# Fitting a minibinder to a Paenibacillus metallophosphoesterase

A tyrosine stands out from a strand of this Paenibacillus metallophosphoesterase, in a patch it shares with methionines and a valine. That patch, together with nearby loops and helices, formed the site for an 82-residue minibinder. All structures and binding outcomes described here came from computation, and none was measured.

The target sequence, which may represent a single domain, was: MKLETILQDVHYIQQEGHVVSDMNGDKVMMSIQSGKYYNLGRTGGRIWELLADGNTISEIVNILSAEYSIDQSTCGQQVELFMNSLLKEGLIKQKED

The starting binder was: SNNKMRRFFKFLKRKYKEYRRQGLSEEEALVEVGELAIETAEEFFPEDEPDEFLKEDEDDDKDDPVLRRVALAATAAVAAAQ

The two are predicted to dock like this:
């Protein structure tokens, strides 16, 4: 059951423990602990980059909507779904204040 | 995740097994796979992606230890080449 929700005012940051490579624009990632591998793609890879030092979903949506020329409501829905998936897989966490 | 990554790693696994049949040790075969991954990644991940604003959920997690070892070697080799 997926009940986790990305909180608007929380900074999220990458978890450690993964090997990451750029395969011609796609971010391909492998969890050392679980052995799972993920293709984040180009857009998901960009979201991943924005989580390197910590960010809120609002900040990520602002950046991506400008970069892709997409309205913030549509962008926000897609970013939230993607970040929820990352959180469920244990690939990101809440950053401590 | 998507079909191109699965096709890539399965291609590399097939090559790994061919190297093993040729007499290479596991370690030697993984080195060759890593070099092959660097050389062929562009072919398996073409740059045409005009609308890549889709969630990348991969739920096709198969328990294949050889494939995982090959995938790790390939991912690490490509990362190191960058």
């Amino acid at each position: 059951m997926k009940l986790e929700t990305i909180l608007q005012d929380v900074h999220y940051i990458q978890q450690e423990g993964h090997v990451v490579s750029d395969m011609n624009g796609d971010k391909v990632m492998m969890s050392i602990q679980s052995g799972k591998y993920y293709n984040l793609g180009r857009t998901g890879g960009r979201i991943w980059e924005l989580l390197a030092d910590g960010n809120t979903i609002s900040e990520i949506v602002n950046i991506l909507s400008a970069e892709y020329s997409i309205d913030q409501s549509t962008c926000g829905q897609q970013v939230e779904l993607f970040m929820n998936s990352l959180l469920k897989e244990g690939l990101i966490k809440q950053k401590e204040d | 995740s998507n079909n191109k990554m699965r096709r890539f790693f399965k291609f590399l696994k097939r090559k790994y097994k061919e190297y093993r049949r040729q007499g290479l040790s596991e370690e030697e075969a993984l080195v060759e796979v890593g070099e092959l991954a660097i050389e062929t990644a562009e072919e398996f991940f073409p740059e045409d992606e005009p609308d890549e604003f889709l969630k990348e959920d991969e739920d096709d997690d198969k328990d294949d230890p050889v494939l995982r070892r090959v995938a790790l070697a390939a991912t690490a080799a490509v990362a190191a080449a960058q």

The tyrosine was target Y37, and its companions were M23, V28 and M30. The binder reached this surface with M5, F8 and F9 from helix 1, F45 from a loop, and several residues of helix 3. Farther away, binder F53 rested against the target's helices. Each mutant was compared with the parent, meaning the best design so far, and all edits were made in the binder.

## 1. A41I

A41I was predicted to leave binding about the same. The alanine, in helix 2, had no steady contact with the target, whereas isoleucine reached target M23. Binder D61 also came to rest against target Y37. Several binder side chains already covered M23, so another probably had little to add. The parent was retained.

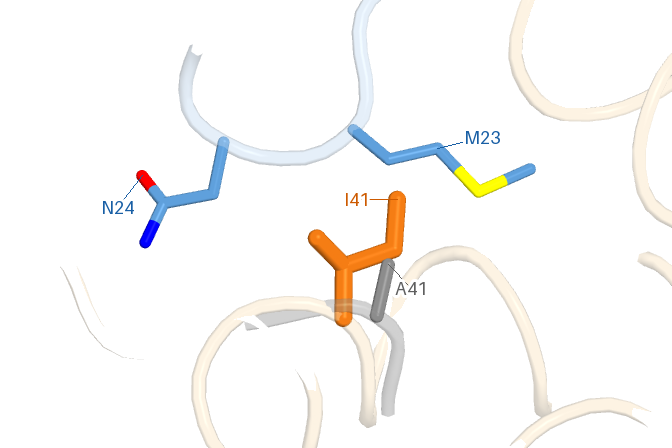
A41I beside target M23 and N24, with the old side chain in gray, the new one in orange and target residues in blue. Throughout, dashed lines are the polar contacts of just the one model drawn; the text counts only contacts that most of the models share.

## 2. D61E

Lengthening a loop aspartate with D61E made no appreciable difference to predicted binding. Neither acid held a steady contact with the target. Elsewhere, binder E56 gained a hydrogen bond to target S85, without any evident benefit. The edit was not kept.

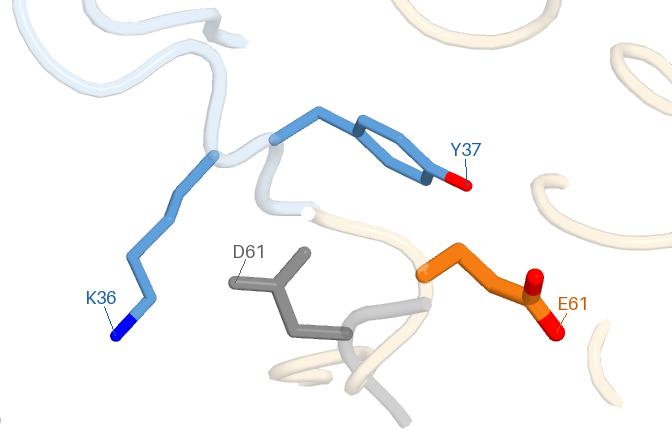
D61E with target K36 and Y37.

## 3. S1N and D57E

Together, S1N and D57E were predicted to have little effect on binding. At the binder's N-terminus, serine had just grazed target N39, and asparagine made no lasting contact. In strand 1, D57 had no steady partner, and the longer glutamate only brushed target Y38 and N39. One marginal contact had been traded for another, and the parent stayed.

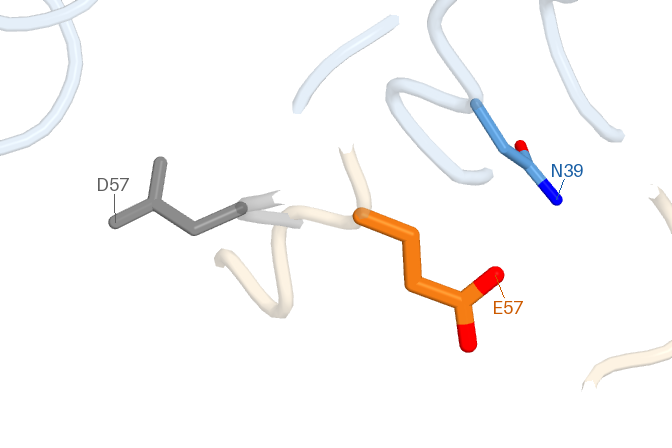
D57E near target N39, with the old binder laid onto the new pose.

## 4. F9M

F9M was predicted to diminish binding. From helix 1, the phenylalanine had packed against target M23, V28 and Y37, but methionine kept only Y37. Binder M5 also lost its contact with target Y38. Although methionine is hydrophobic, its narrow, flexible chain was probably a poor substitute for a broad ring that could span the patch. The edit was discarded.

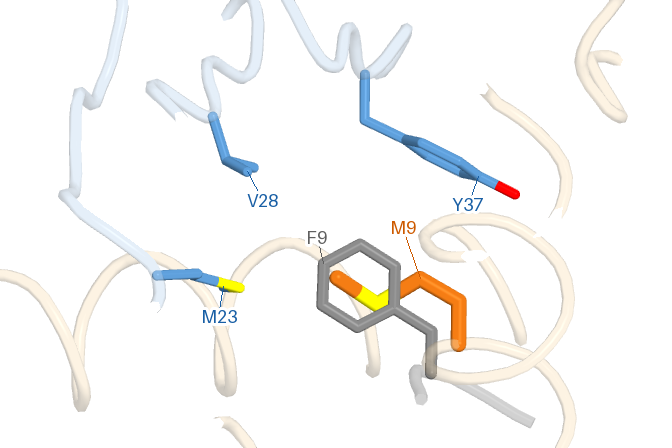
F9M with target M23, V28 and Y37.

## 5. E52D

Predicted binding held roughly level with E52D. This loop glutamate had lightly touched target G41 and T43, and the shorter aspartate had no steady contact. Such glancing contacts apparently contributed little. The parent was unchanged.

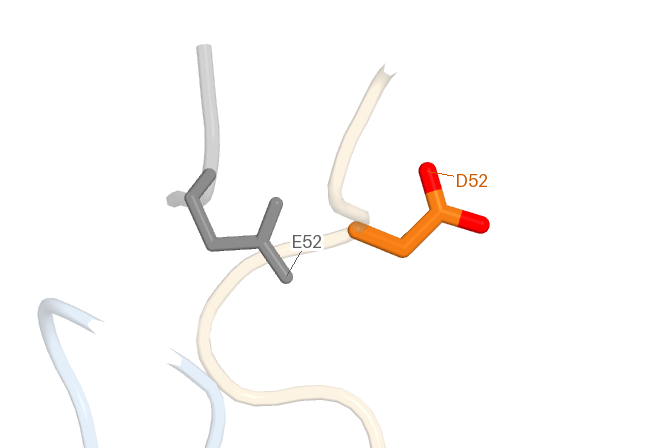
E52D, with the old binder laid onto the new pose and no target residue close enough to be drawn.

## 6. L67I

The edit L67I was predicted to diminish binding sharply. Leucine, in helix 3, had made only faint contact with target Y37, yet the mutant could not be placed on the target with confidence. That faint contact did not explain the result. Isoleucine branches closer to the backbone and is less favorable in helices, so it may have disturbed the binder's own packing. Leucine was retained.

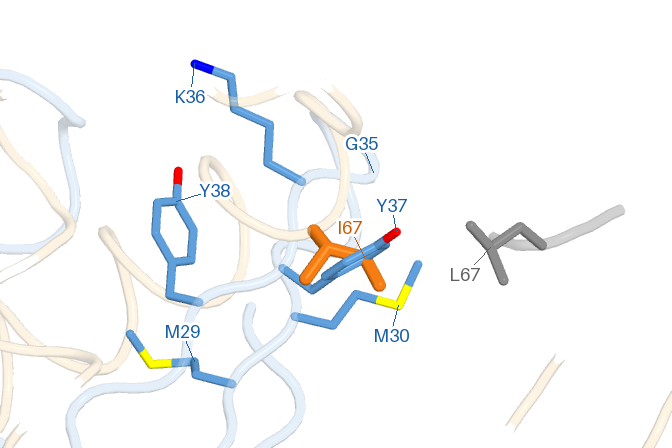
L67I, with the mutant laid onto the earlier design's pose near target M29, M30 and G35 to Y38.

## 7. F8I and E56A

Combining F8I with E56A greatly diminished predicted binding. F8, in helix 1, had packed against target M23, while E56, in a loop, had no steady contact in the parent. No reliable model of the complex emerged for the mutant. Losing the ring over M23 was a plausible cause, but neither edit was tested alone, so the two could not be separated. Both were dropped.

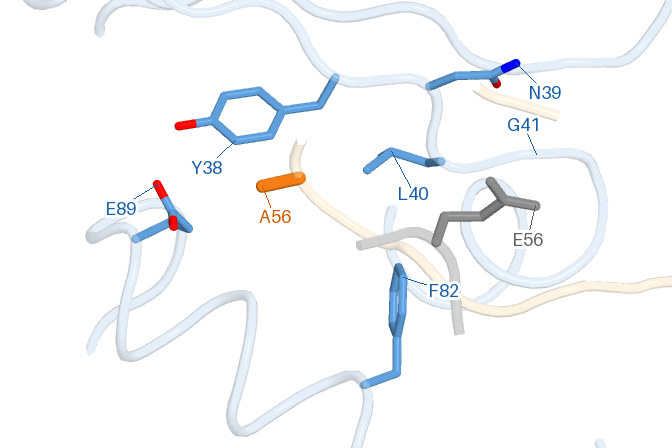
E56A, with the mutant laid onto the earlier design's pose near target Y38 to G41, F82 and E89.

## 8. T75I

T75I was predicted to boost binding. The threonine in helix 3 had packed only on target V19, whereas isoleucine also reached V20, V28 and M30. Both amino acids branch at the beta carbon, but isoleucine has an ethyl group in place of the hydroxyl. The added reach and nonpolar surface probably suited this cluster of valines and methionine. This mutant became the parent.

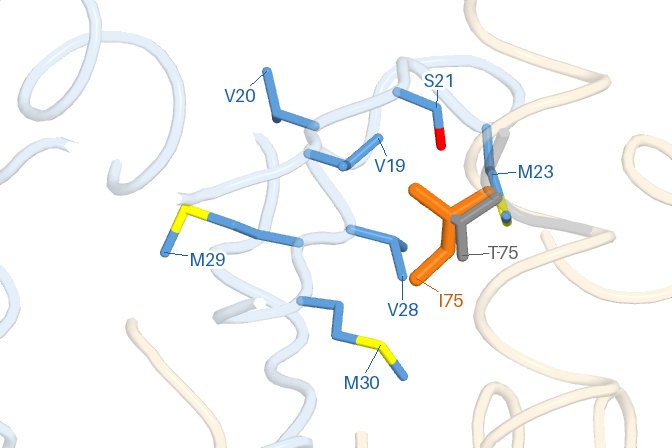
T75I among target V19, V20, S21, M23, V28, M29 and M30.

## 9. Q82I

At the binder's C-terminus, Q82I was predicted to diminish binding. Glutamine had lain against target D22 and formed a hydrogen bond with its backbone. Isoleucine, whose side chain cannot form hydrogen bonds, made no steady contact. This edge of the site seemed to call for a polar group, and Q82 stayed.

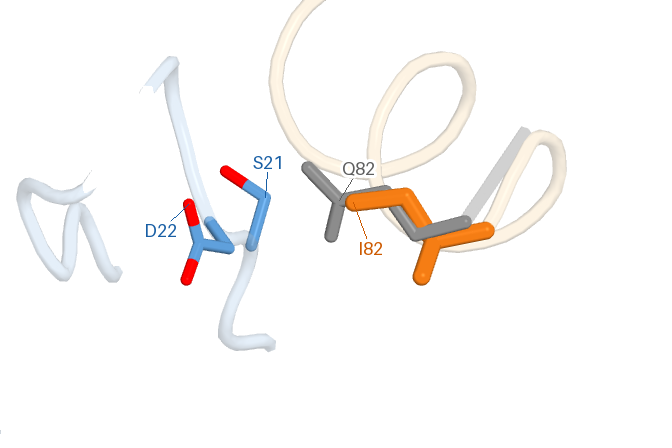
Q82I beside target S21 and D22.

## 10. K4Y and D59Y

The pair K4Y and D59Y was predicted to boost binding. In helix 1, K4 had formed a salt bridge with target D26, and the tyrosine both hydrogen-bonded to that aspartate and packed against it. In strand 1, D59 had lacked a steady partner. Y59 packed on target Y37 and joined it through a backbone-to-backbone hydrogen bond, the kind that pairs strands in a sheet.

Other contacts shifted too. Binder E47 gained a backbone hydrogen bond to target R42, while binder D51 lost its hydrogen bond and packing there. Binder F53 gained a backbone hydrogen bond to target T43 and packed on target L64, and binder F9 lost contact with target V28.

Tyrosine favors strands and offers a broad packing surface, which may have helped at position 59. Neither edit was tested alone, however, so the credit belonged to the pair. Both were carried into the new parent.

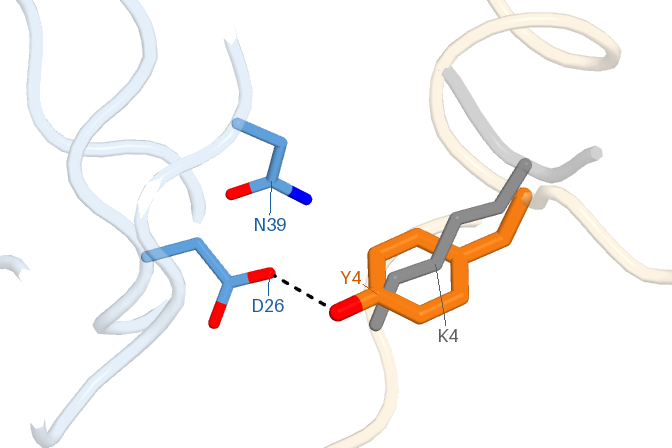
K4Y with target D26 and N39.

## 11. M5W and R68Q

A steep fall in binding was predicted for M5W with R68Q. In helix 1, methionine had packed on target V28, Y37, Y38 and N39, and tryptophan kept all but V28. In helix 3, arginine had hydrogen-bonded to the backbone of target S34 and packed on G35. The shorter glutamine merely skimmed target M30, G35 and Y37.

Binder D61 also lost the hydrogen bond and packing it had with target Y37 in this parent, although binder F9 regained target V28. The bulky indole, the lost reach of arginine, or both could have unsettled the fit. Neither edit was kept.

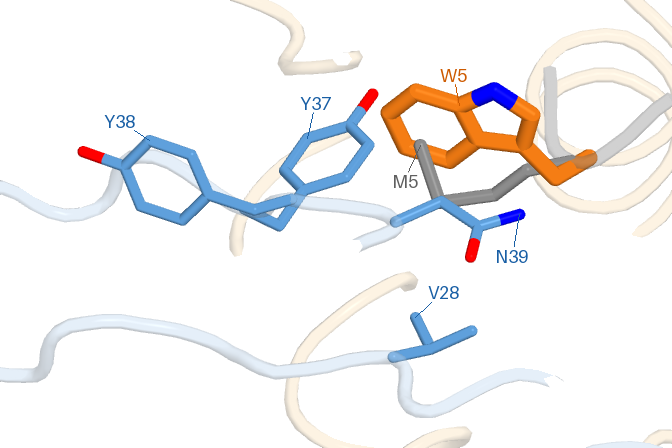
M5W with target V28, Y37, Y38 and N39.

## 12. Q82Y

Q82Y was predicted to diminish binding. Tyrosine lost the terminal glutamine's hydrogen bond and packing with target D22 and found no steady replacement. Binder I75 also lost a contact with target M29. Because tyrosine carries a hydroxyl, polarity alone was evidently insufficient, and the length and geometry of the glutamine probably mattered. The parent was retained.

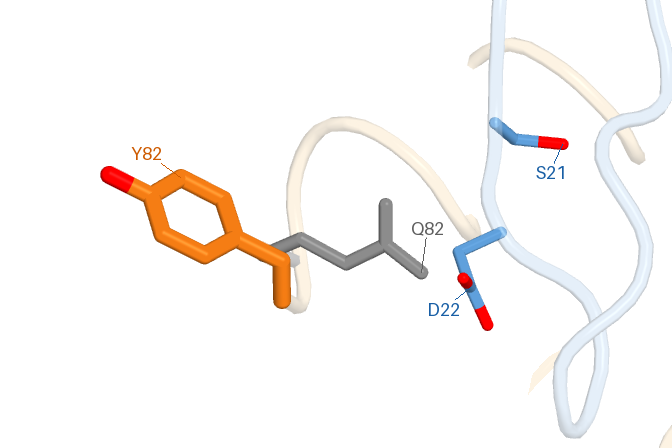
Q82Y beside target S21 and D22.

## 13. A74L

With A74L, predicted binding was severely diminished. The alanine in helix 3 had only just touched target M23, and the leucine mutant yielded no dependable pose. A light contact need not mean that there is room to spare. The larger side chain may have crowded M23 or the binder's own neighboring residues, though the contacts could not establish this. Alanine stayed.

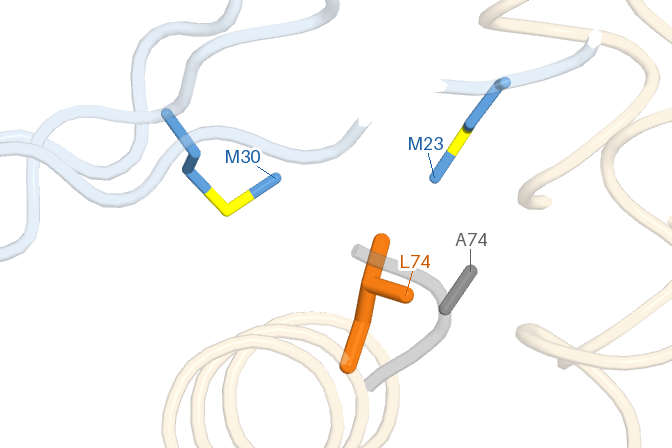
A74L with target M23 and M30.

## 14. F9L and Q82K

F9L and Q82K together were predicted to diminish binding by a wide margin. F9 had packed on target M23 and Y37, and leucine, like methionine before it, kept only Y37. At the C-terminus, lysine lost the backbone hydrogen bond and scarcely touched target D22, despite their opposite charges.

The hydrogen bonds from binder Y4 to target D26 and from binder F53 to target T43 also disappeared, as did the packing of binder M5 on target Y38. Earlier single edits had suggested that both positions were sensitive, but the share of each here was unknown. The mutant was set aside.

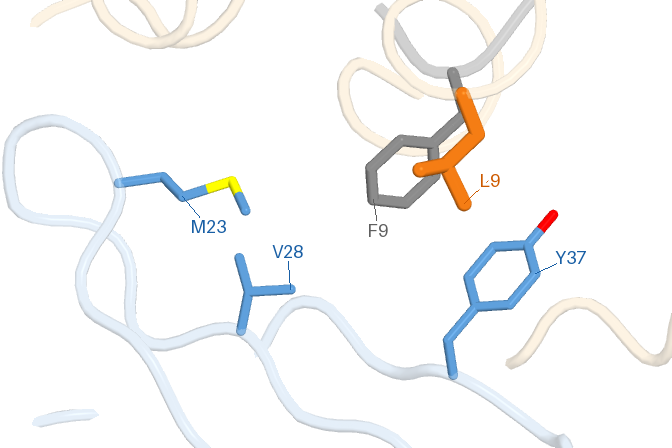
F9L with target M23, V28 and Y37.

## 15. E56M

The loop edit E56M was predicted to boost binding. In this parent, glutamate packed on target F82 and hydrogen-bonded to S85. Methionine gave up the hydrogen bond but packed on target Y38, L40, F82 and S85. Binder F53 meanwhile lost contact with target L64.

A flexible, uncharged chain probably fitted this largely hydrophobic surface better than a carboxylate, which is costly to remove from water. The hydrogen bond to S85 had likewise brought no evident benefit when it appeared in mutant 2. The E56M mutant became the parent.

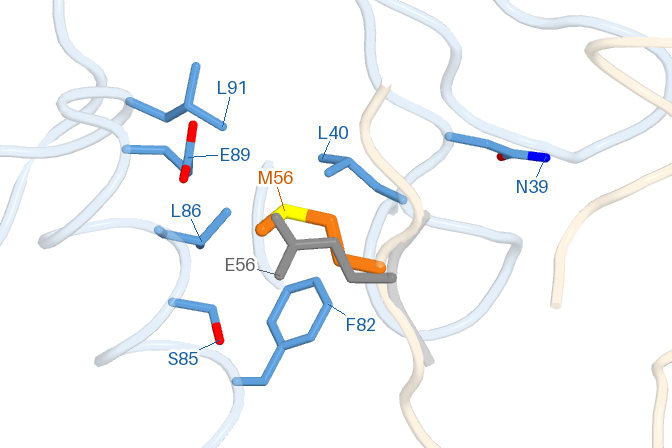
E56M with target N39, L40, F82, S85, L86, E89 and L91.

## 16. A41R

A41R was predicted to neither boost nor diminish binding appreciably. Alanine in helix 2 now grazed target M23, and arginine packed against it. At the same time, binder F9 lost contact with M23 and binder A71 with target Y37, so gains and losses may have cancelled. As with isoleucine, a larger side chain at position 41 brought no advantage, and the parent stayed.

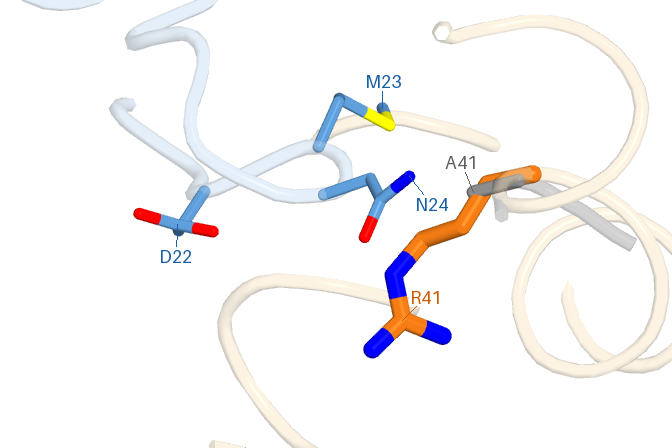
A41R with target D22, M23 and N24.

## 17. D57N

For D57N, predicted binding was essentially unchanged. In this parent, the strand 1 aspartate formed a backbone-to-backbone hydrogen bond with target N39, and asparagine preserved it. The bond did not involve the side chain, which probably explained why removing the charge mattered so little. The edit was not adopted.

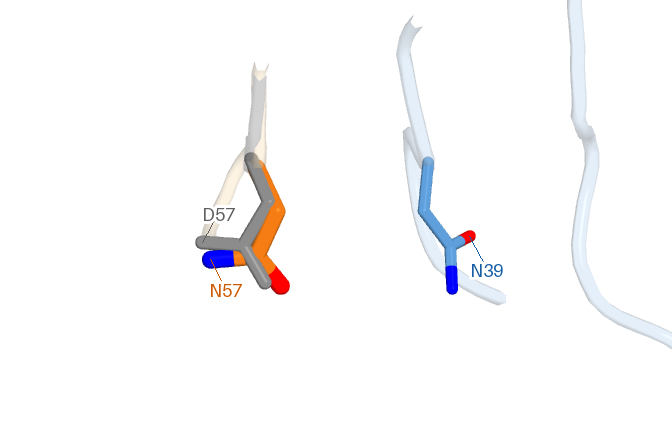
D57N beside target N39.

## The final design

The best design was mutant 15, which carried K4Y, E56M, D59Y and T75I. It was predicted to bind far better than the starting design, and its interface was modelled with confidence.

Its sequence was: SNNYMRRFFKFLKRKYKEYRRQGLSEEEALVEVGELAIETAEEFFPEDEPDEFLKMDEYDDKDDPVLRRVALAAIAAVAAAQ

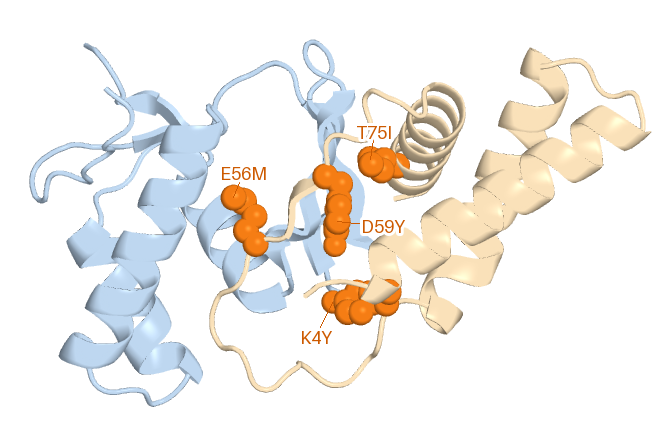
The whole final complex, with the target in pale blue, the binder in pale orange and side chains that differ from the start as orange spheres.

## What the predictions favored

The predictions favored close nonpolar packing over target V19, M23, V28 and Y37. Binder M5, F8, F9, F45 and I75 covered this surface, with phenylalanine preferred at position 9 and isoleucine over threonine at 75. A second hydrophobic region, extending to the target's helices, held binder F53, L54 and M56. At position 56, methionine against target Y38, L40 and F82 was preferred to glutamate.

Between these regions, binder D57 and Y59 paired through their backbones with target N39 and Y37. Tyrosines at 4 and 59 were favored as a pair. Polar contacts secured the edges: binder Y4 met target D26, binder R68 reached the backbone of target S34, and binder Q82 met that of target D22. Glutamine fared better than every alternative tried at 82.

The edits tried at binder positions 1, 41, 52, 57 and 61 offered no predicted gain. The predictions argued against exchanging F9 for an aliphatic residue, replacing Q82, and making the paired edits F8I with E56A or M5W with R68Q. They also warned strongly against isoleucine at 67 and leucine at 74, where the original side chains had hardly touched the target.